Swapping residues in a nanobody against a DUF4286 family protein

The nanobody covered a mostly helical surface on a DUF4286 family protein from a Betaproteobacteria bacterium. That surface included a pair of tryptophans, several acidic side chains and a stretch with accessible backbone.

Target sequence: MAGGRAVMLGCFRGVPREIEAGWNGWYESSHIPARLALPGFIAARRFRAYEGECEYLTLYELESPEAVTSESYLGLKQREAVLPATSFEARTHGFHLFPRGVYRQVYPDAAYEMPDTEYLFVVAHDIPPHREDEFTAWYNTEHVPAMLRVPGFVTARRLKLAQPSREAGRRSSGPQYVTLYDLADKDAVESEQFLRERESPWSAWVRSWYTRRLRIKAPRMFYLAKGKEDDR

Starting nanobody: EVQLVESGGGLVQPGGSLRLSCAASGYTLSTLAMGWYRQAPGKGREFVAAITISGRTFYADSVKGRFTISRDNSKNTVYLQMNSLRAEDTAVYYCAAHRATPRGPTYWGQGTQVTVSS

Predicted complex (target, then binder):
């Protein structure tokens, strides 16, 4: 399935039970299609987490981070900003774990080929500035290859925060780095081989100085690609 | 397969120097990221130094400024120059190589003993 070189990541928690079904329906029938109609948006996936810092994740596949600086995107955001406080769009702002972030893919150096798999494993970090080059070297040369040797780990991609949220009055941001693993087996992250592969000596050293922001396990609940139906 | 053979270990007094070598065969070293690791008796294996394909180097804090990793691609060999050696540097030293490809294996040498003793 076609992917891009960037993602927009939304992480959500605290959706009131009484509106949850409606919110999910609106998200899938209105919110996502509105974004997929924009230039540079390729596809969207939603996930319902059973472990980690949020309850729901949304990933938009983007051609590049610049998809969220287009006139079309900014126009959509302006129209949404004046919707009534009772709208799902307005209420969704209160459910973000952190402002939505746009992330540029930094590994592999190729457009992402998204597998048709059921599970996502998300690990995210903040890194001291002087450690960033080592973090990159370790992740790309040892750790991603090691994770991909584990049965059930299908693909991996590393992303770096490209643009913080433009939300007024806020200074917080999402994690600096996000690694996304597409899994064929939700239990891969609990396997003996996973535990062995993560215990390398270089990994132990890297863990001594990084800050983990996210560790999320989530089955896919929704997928939509930008497509042309019969007028396609 | 990549085969790695370490050499240059031995007994040295505190403050002394040693140079370890890791000769690779069965693969072109210039396409591999390389590292040095060590294991003291009763402890787990720990990171010492790494060198990327592009030649960037990284060190554990405990050895930074005293140890230097380098590579000679014409000899298919990676070196660890160890200066100002301390008793806590006593360990078996291992060379490792990583193929920079998805699912690429890690190769390990047999190890060479370094003993720092007065």
């Amino acid at each position: 399935m076609a992917g891009g070189r960037a993602v927009m990541l939304g992480c959500f928690r605290g959706v009131p039970r009484e509106i949850e079904a409606g919110w999910n329906g609106w998200y899938e029938s209105s919110h996502i299609p509105a974004r997929l109609a924009l230039p540079g948006f390729i596809a969207a996936r939603r996930f319902r987490a059973y472990e980690g810092e949020c309850e729901y994740l949304t990933l938009y596949e983007l051609e590049s981070p610049e998809a969220v600086t287009s006139e079309s995107y900014l126009g959509l955001k302006q129209r949404e900003a004046v919707l009534p406080a009772t709208s799902f769009e307005a209420r969704t702002h209160g459910f973000h774990l952190f402002p939505r972030g746009v992330y540029r893919q930094v590994y592999p150096d190729a457009a992402y080929e998204m597998p048709d798999t059921e599970y996502l494993f998300v690990v995210a970090h903040d890194i001291p500035p002087h450690r960033e080059d080592e973090f990159t070297a370790w992740y790309n040369t040892e750790h991603v290859p090691a994770m991909l040797r584990v049965p059930g780990f299908v693909t991996a991609r590393r992303l770096k925060l490209a643009q913080p949220s433009r939300e007024a009055g806020r200074r917080s941001s999402g994690p600096q780095y996000v690694t996304l693993y597409d899994l064929a087996d939700k239990d891969a992250v609990e396997s003996e081989q996973f535990l062995r592969e993560r215990e390398s000596p270089w990994s132990a050293w890297v863990r001594s100085w990084y800050t983990r922001r996210l560790r999320i396990k989530a089955p896919r609940m929704f997928y939509l690609a930008k497509g042309k139906e019969d007028d396609r | 397969e990549v085969q790695l053979v370490e050499s240059g270990g031995g007994l040295v007094q505190p403050g002394g120097s040693l140079r370890l070598s890791c000769a690779a065969s069965g693969y072109t070293l210039s396409t591999l990221a390389m590292g040095w690791y060590r294991q003291a008796p009763g402890k787990g294996r720990e990171f010492v130094a790494a060198i990327t394909i592009s030649g960037r180097t990284f060190y554990a804090d405990s050895v930074k400024g005293r140890f230097t990793i380098s590579r000679d691609n014409s000899k298919n060999t990676v070196y660890l120059q160890m200066n100002s050696l301390r008793a806590e540097d006593t360990a078996v030293y291992y060379c490792a190589a990583h193929r920079a490809t998805p699912r690429g294996p890690t190769y390990w040498g047999q190890g060479t003993q370094v003993t720092v003793s007065s």

Numbering runs sequentially along each chain, not by an antibody scheme. All structures and changes in binding were computed, with nothing measured in the lab.

In the starting model, binder residues Y37, R45, F47 and A50 covered the patch formed by target P201, W202 and W205. Binder R56 and D61 formed salt bridges with target D133 and R131, respectively, while CDR3 lay near target E142, L148 and R149. Each step was made on the best design so far, called the baseline, and compared with it.

1. With R103N, predicted binding suffered badly. In CDR3, the binder's arginine had hydrogen-bonded to the backbone of target L148, F153 and V154 and rested against L148 and R149. The variant could not be placed reliably on the target. Asparagine can also donate hydrogen bonds, but it was probably too short to reach these partners.

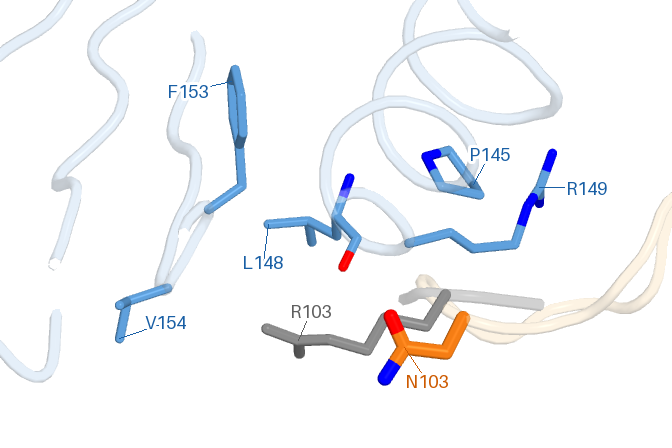
R103N laid onto the baseline pose, with the old side chain gray, the new one orange and target residues, including L148, F153 and V154, blue. Each close-up shows one of several predicted models, with close polar atoms joined by dashes; only those that persist from model to model count as bonds in the text.

2. The pair F58N and G104I was likely a major setback. Binder F58, in CDR2, had lain against target D133, E134 and A137, and the backbone of G104, in CDR3, had hydrogen-bonded to target R149. No dependable pose emerged. Losing the ring or crowding the glycine site could each have been responsible.

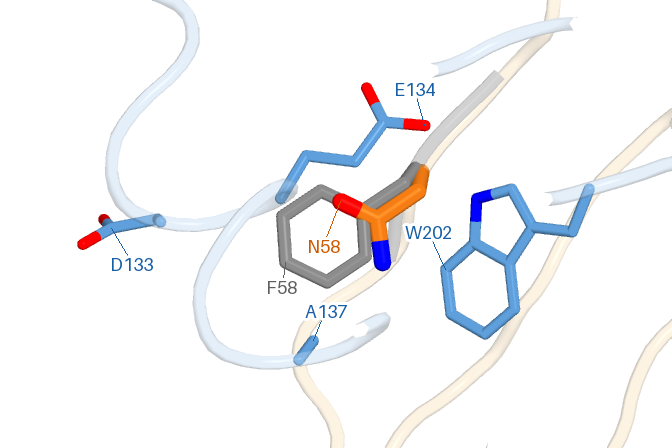
F58N laid onto the baseline pose near target D133, E134, A137 and W202.

3. With T101S and P105E in place, the binder was predicted to outperform the baseline. Before and after the swaps, these CDR3 positions only grazed the target, 101 at P145 and 105 at R149. Binder H98, however, gained a contact with target T141. Removing a branched side chain and a rigid proline may have let the loop settle, and glutamate suited the nearby positive charge. Neither swap could be credited alone, and both were carried forward.

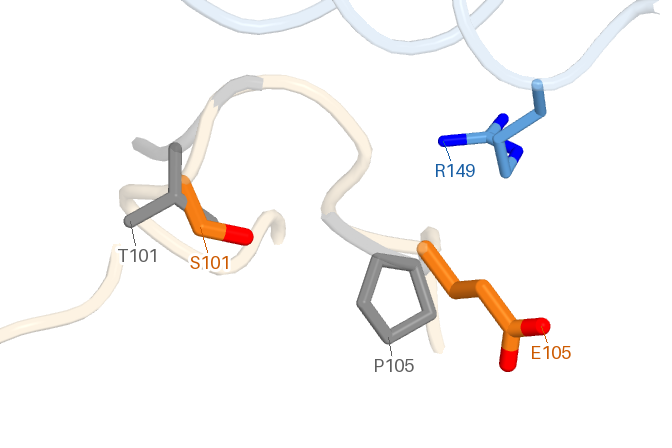
P105E and T101S, shown with target R149.

4. For G104R, modelled binding fell sharply. Glycine's backbone had bonded to target R149, whereas the arginine variant had no trustworthy placement. A backbone so close to the target may have left little room for a side chain, and a positive charge beside R149 could have added repulsion.

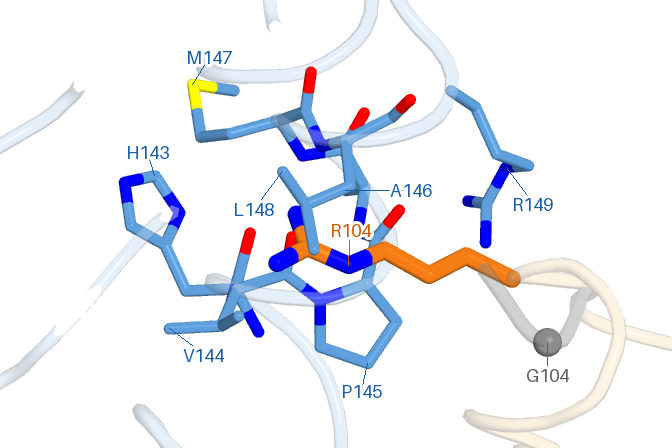
G104R overlaid on the baseline pose beside target H143 through R149.

5. Combining P102I with R103K was likely a large step backward. Binder P102 had brushed target Y107, V144, P145 and L148, and isoleucine sat against L148. Lysine kept the arginine's contact with target L148 but none of its backbone hydrogen bonds, and binder H98 lost target T141. Positive charge alone seemed a poor substitute for arginine's flat array of donors, although the proline swap may have shared the blame.

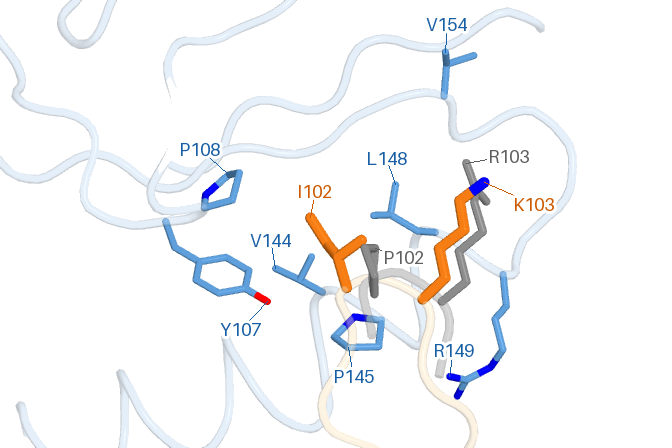
R103K and P102I among target Y107, V144, P145, L148, R149 and V154.

6. With H98V in place, the binder fell far short of the baseline in the prediction. This CDR3 histidine had nestled against target T141 and E142, and valine yielded no credible pose. A short, branched hydrocarbon presumably could not match the ring's reach or its fit with polar neighbours.

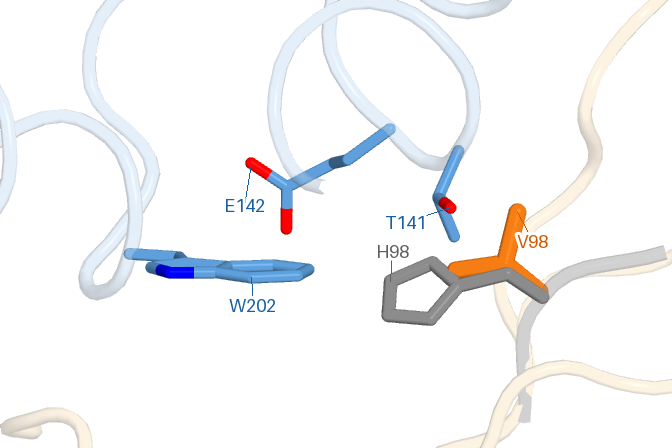
H98V superimposed on the baseline pose with target T141, E142 and W202.

7. After F58S, computed binding suffered heavily. The phenyl ring had spanned target D133, E134 and A137, while the serine variant's position was uncertain. Even acidic residues offer carbon surfaces for packing, and serine was probably too small to cover them.

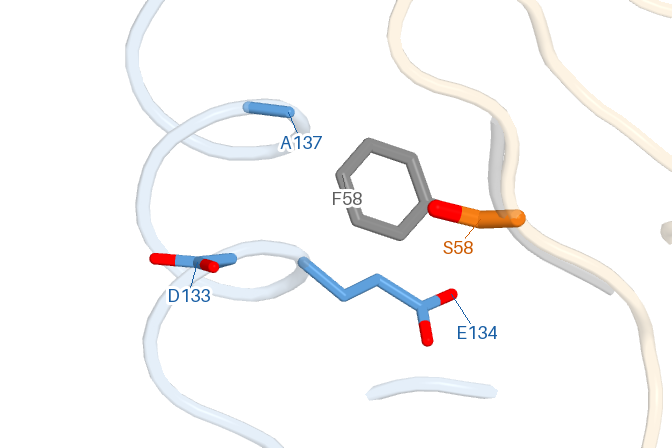
F58S laid onto the baseline pose next to target D133, E134 and A137.

8. R103W was likely a severe setback. Arginine had tied the loop to the backbone of target L148, F153 and V154, and no reliable complex was modelled with tryptophan. Its rigid ring offers bulk but only one hydrogen-bond donor, apparently a poor match for this site.

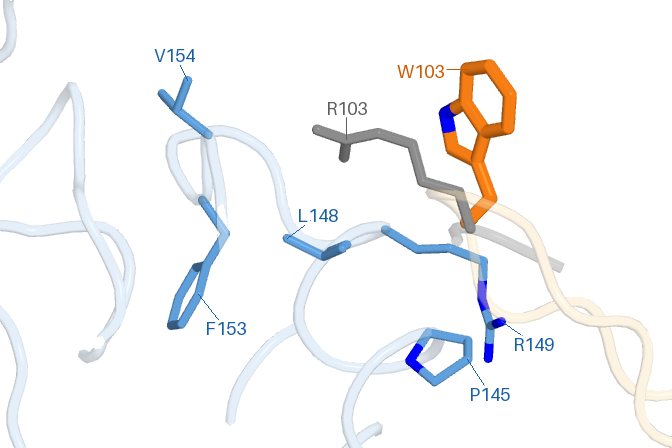
R103W overlaid on the baseline pose near target L148, R149, F153 and V154.

9. Carrying F58N alone, the binder was predicted to underperform the baseline by a wide margin. The ring's packing against target D133, E134 and A137 gave way to an unresolved pose. This swap was therefore enough for a large predicted loss without G104I, its partner in step 2, perhaps because a small amide could not replace a broad nonpolar face.

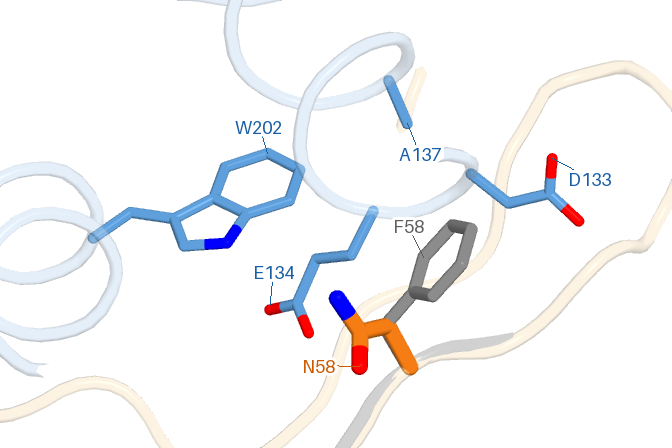
F58N superimposed on the baseline pose with target D133, E134, A137 and W202.

10. In the case of R103G, predicted binding dropped steeply. Glycine removed the whole side chain that had touched target L148 and bonded to the nearby backbone, and the variant had no convincing placement. Extra loop flexibility may have compounded that loss.

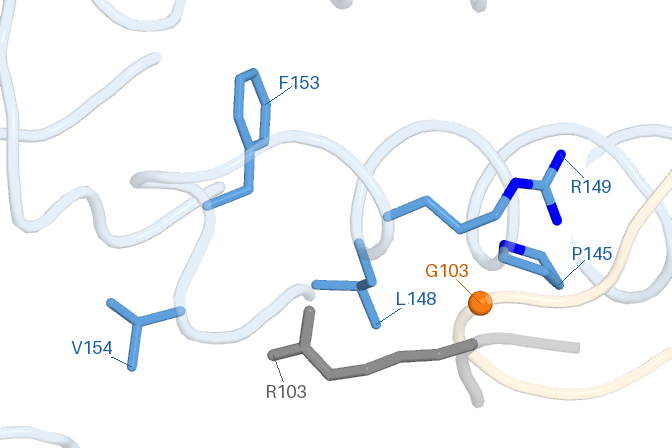
R103G with target P145, L148, R149, F153 and V154.

11. F58I together with P102M was likely a serious setback. Binder F58 had covered target D133, E134 and A137, whereas P102 had made only glancing contacts around target P145. The model was too uncertain to assign new ones. Isoleucine kept the hydrophobic character without the flat ring, so shape may have mattered, but its effect could not be separated from the proline's removal.

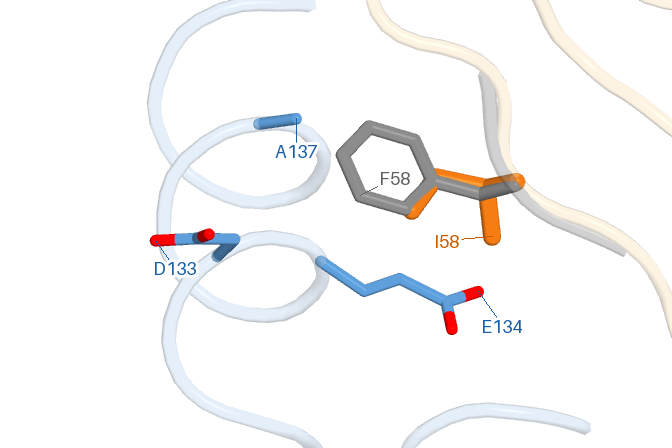
F58I laid onto the baseline pose beside target D133, E134 and A137.

12. With S101R and R103W in place, the modelled binder trailed far behind the baseline. Serine had only skimmed target P145, while R103 had bonded to the target backbone, and the variant gave no dependable pose. Since R103W alone had fared badly in step 8, it probably sufficed here. An arginine two positions away did not compensate.

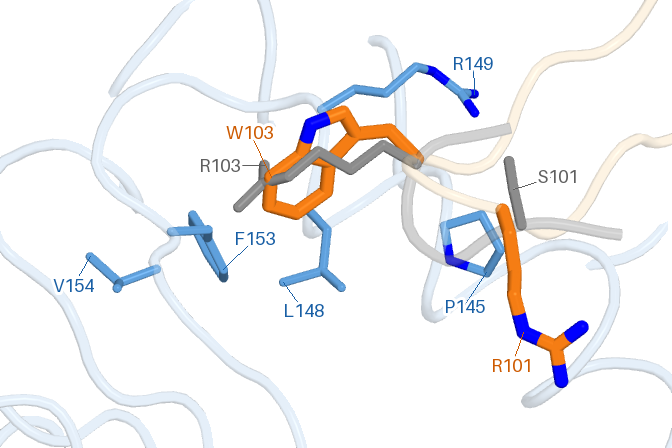
R103W and S101R overlaid on the baseline pose near target P145, L148, F153 and V154.

13. With F58L and G104T, binding was expected to suffer greatly. The swaps altered both the ring lying on target D133, E134 and A137 and the glycine bonded to target R149, and new contacts could not be established. Leucine is not flat, and threonine restricts backbone shapes that glycine allows, so either could have contributed.

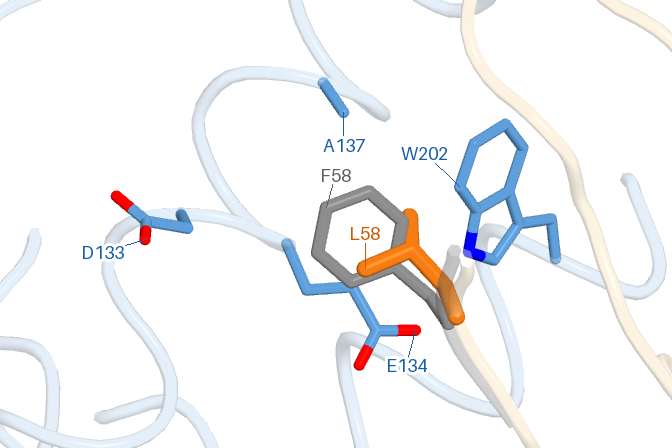
F58L superimposed on the baseline pose by target D133, E134, A137 and W202.

14. R103E was likely a major setback. Arginine had donated hydrogen bonds to the backbone of target L148, F153 and V154, and the glutamate variant could not be positioned with confidence. A carboxylate accepts hydrogen bonds, as backbone carbonyls do, so it probably had no way to pair with them.

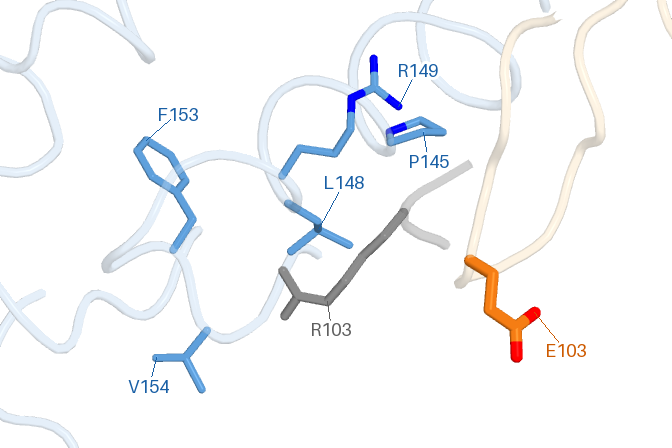
R103E with target P145, L148, R149, F153 and V154.

15. With R99E in place, the binder outperformed the baseline in the prediction. Neither arginine nor glutamate at this CDR3 position touched the target consistently, so direct contacts did not explain the gain. The charge reversal may have influenced the loop's shape or its electrostatics. The swap was kept.

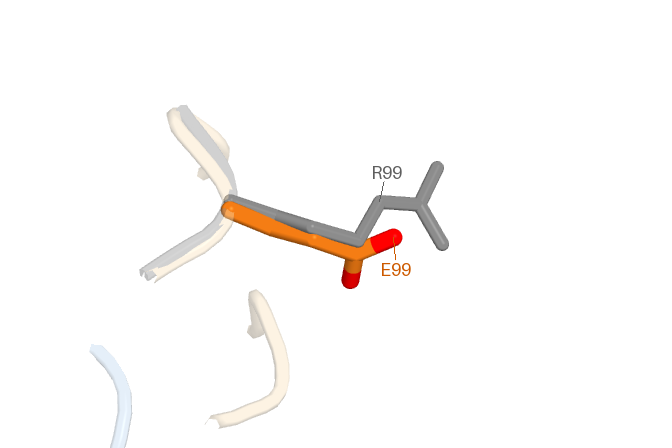
R99E, with no target residue close enough to be drawn.

The best design overall came from step 15 and carried R99E, T101S and P105E.

Final nanobody: EVQLVESGGGLVQPGGSLRLSCAASGYTLSTLAMGWYRQAPGKGREFVAAITISGRTFYADSVKGRFTISRDNSKNTVYLQMNSLRAEDTAVYYCAAHEASPRGETYWGQGTQVTVSS

Its interface was predicted with confidence. Binder E105 now formed a salt bridge with target R149, and binder R103 hydrogen-bonded to the backbone of target L148 and V154, though no longer to F153.

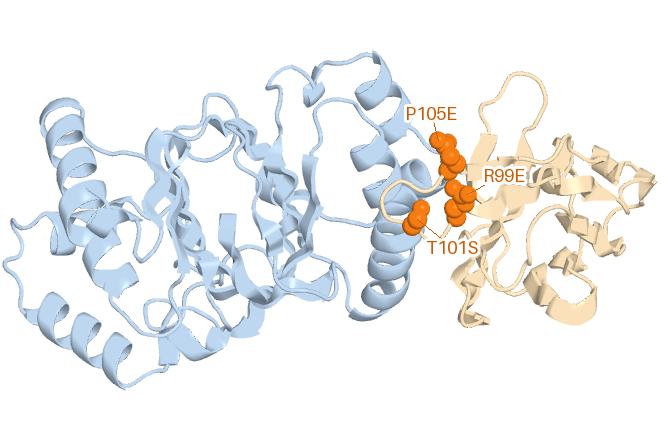
The final complex, with the target pale blue, the binder pale orange and the side chains from R99E, T101S and P105E as orange spheres.

For this target, the predictions favored arginine at binder position 103, reaching the target backbone around L148 and V154. They also favored phenylalanine at 58 over target D133, E134 and A137, histidine at 98 against target T141 and E142, and glycine at 104 beside target R149. The packing around target P201, W202 and W205 and the salt bridges to target R131 and D133 persisted in the final model, but no swap tested them.

The predictions argued against replacing binder R103, and against small polar residues at 58, valine at 98 or arginine at 104. Aliphatic residues at 58, branched ones at 104 and replacements for P102 also fared badly, though only in paired swaps. What they favored was keeping the main contacts and adjusting CDR3 around them, with glutamate at 99 and the combination of serine at 101 and glutamate at 105.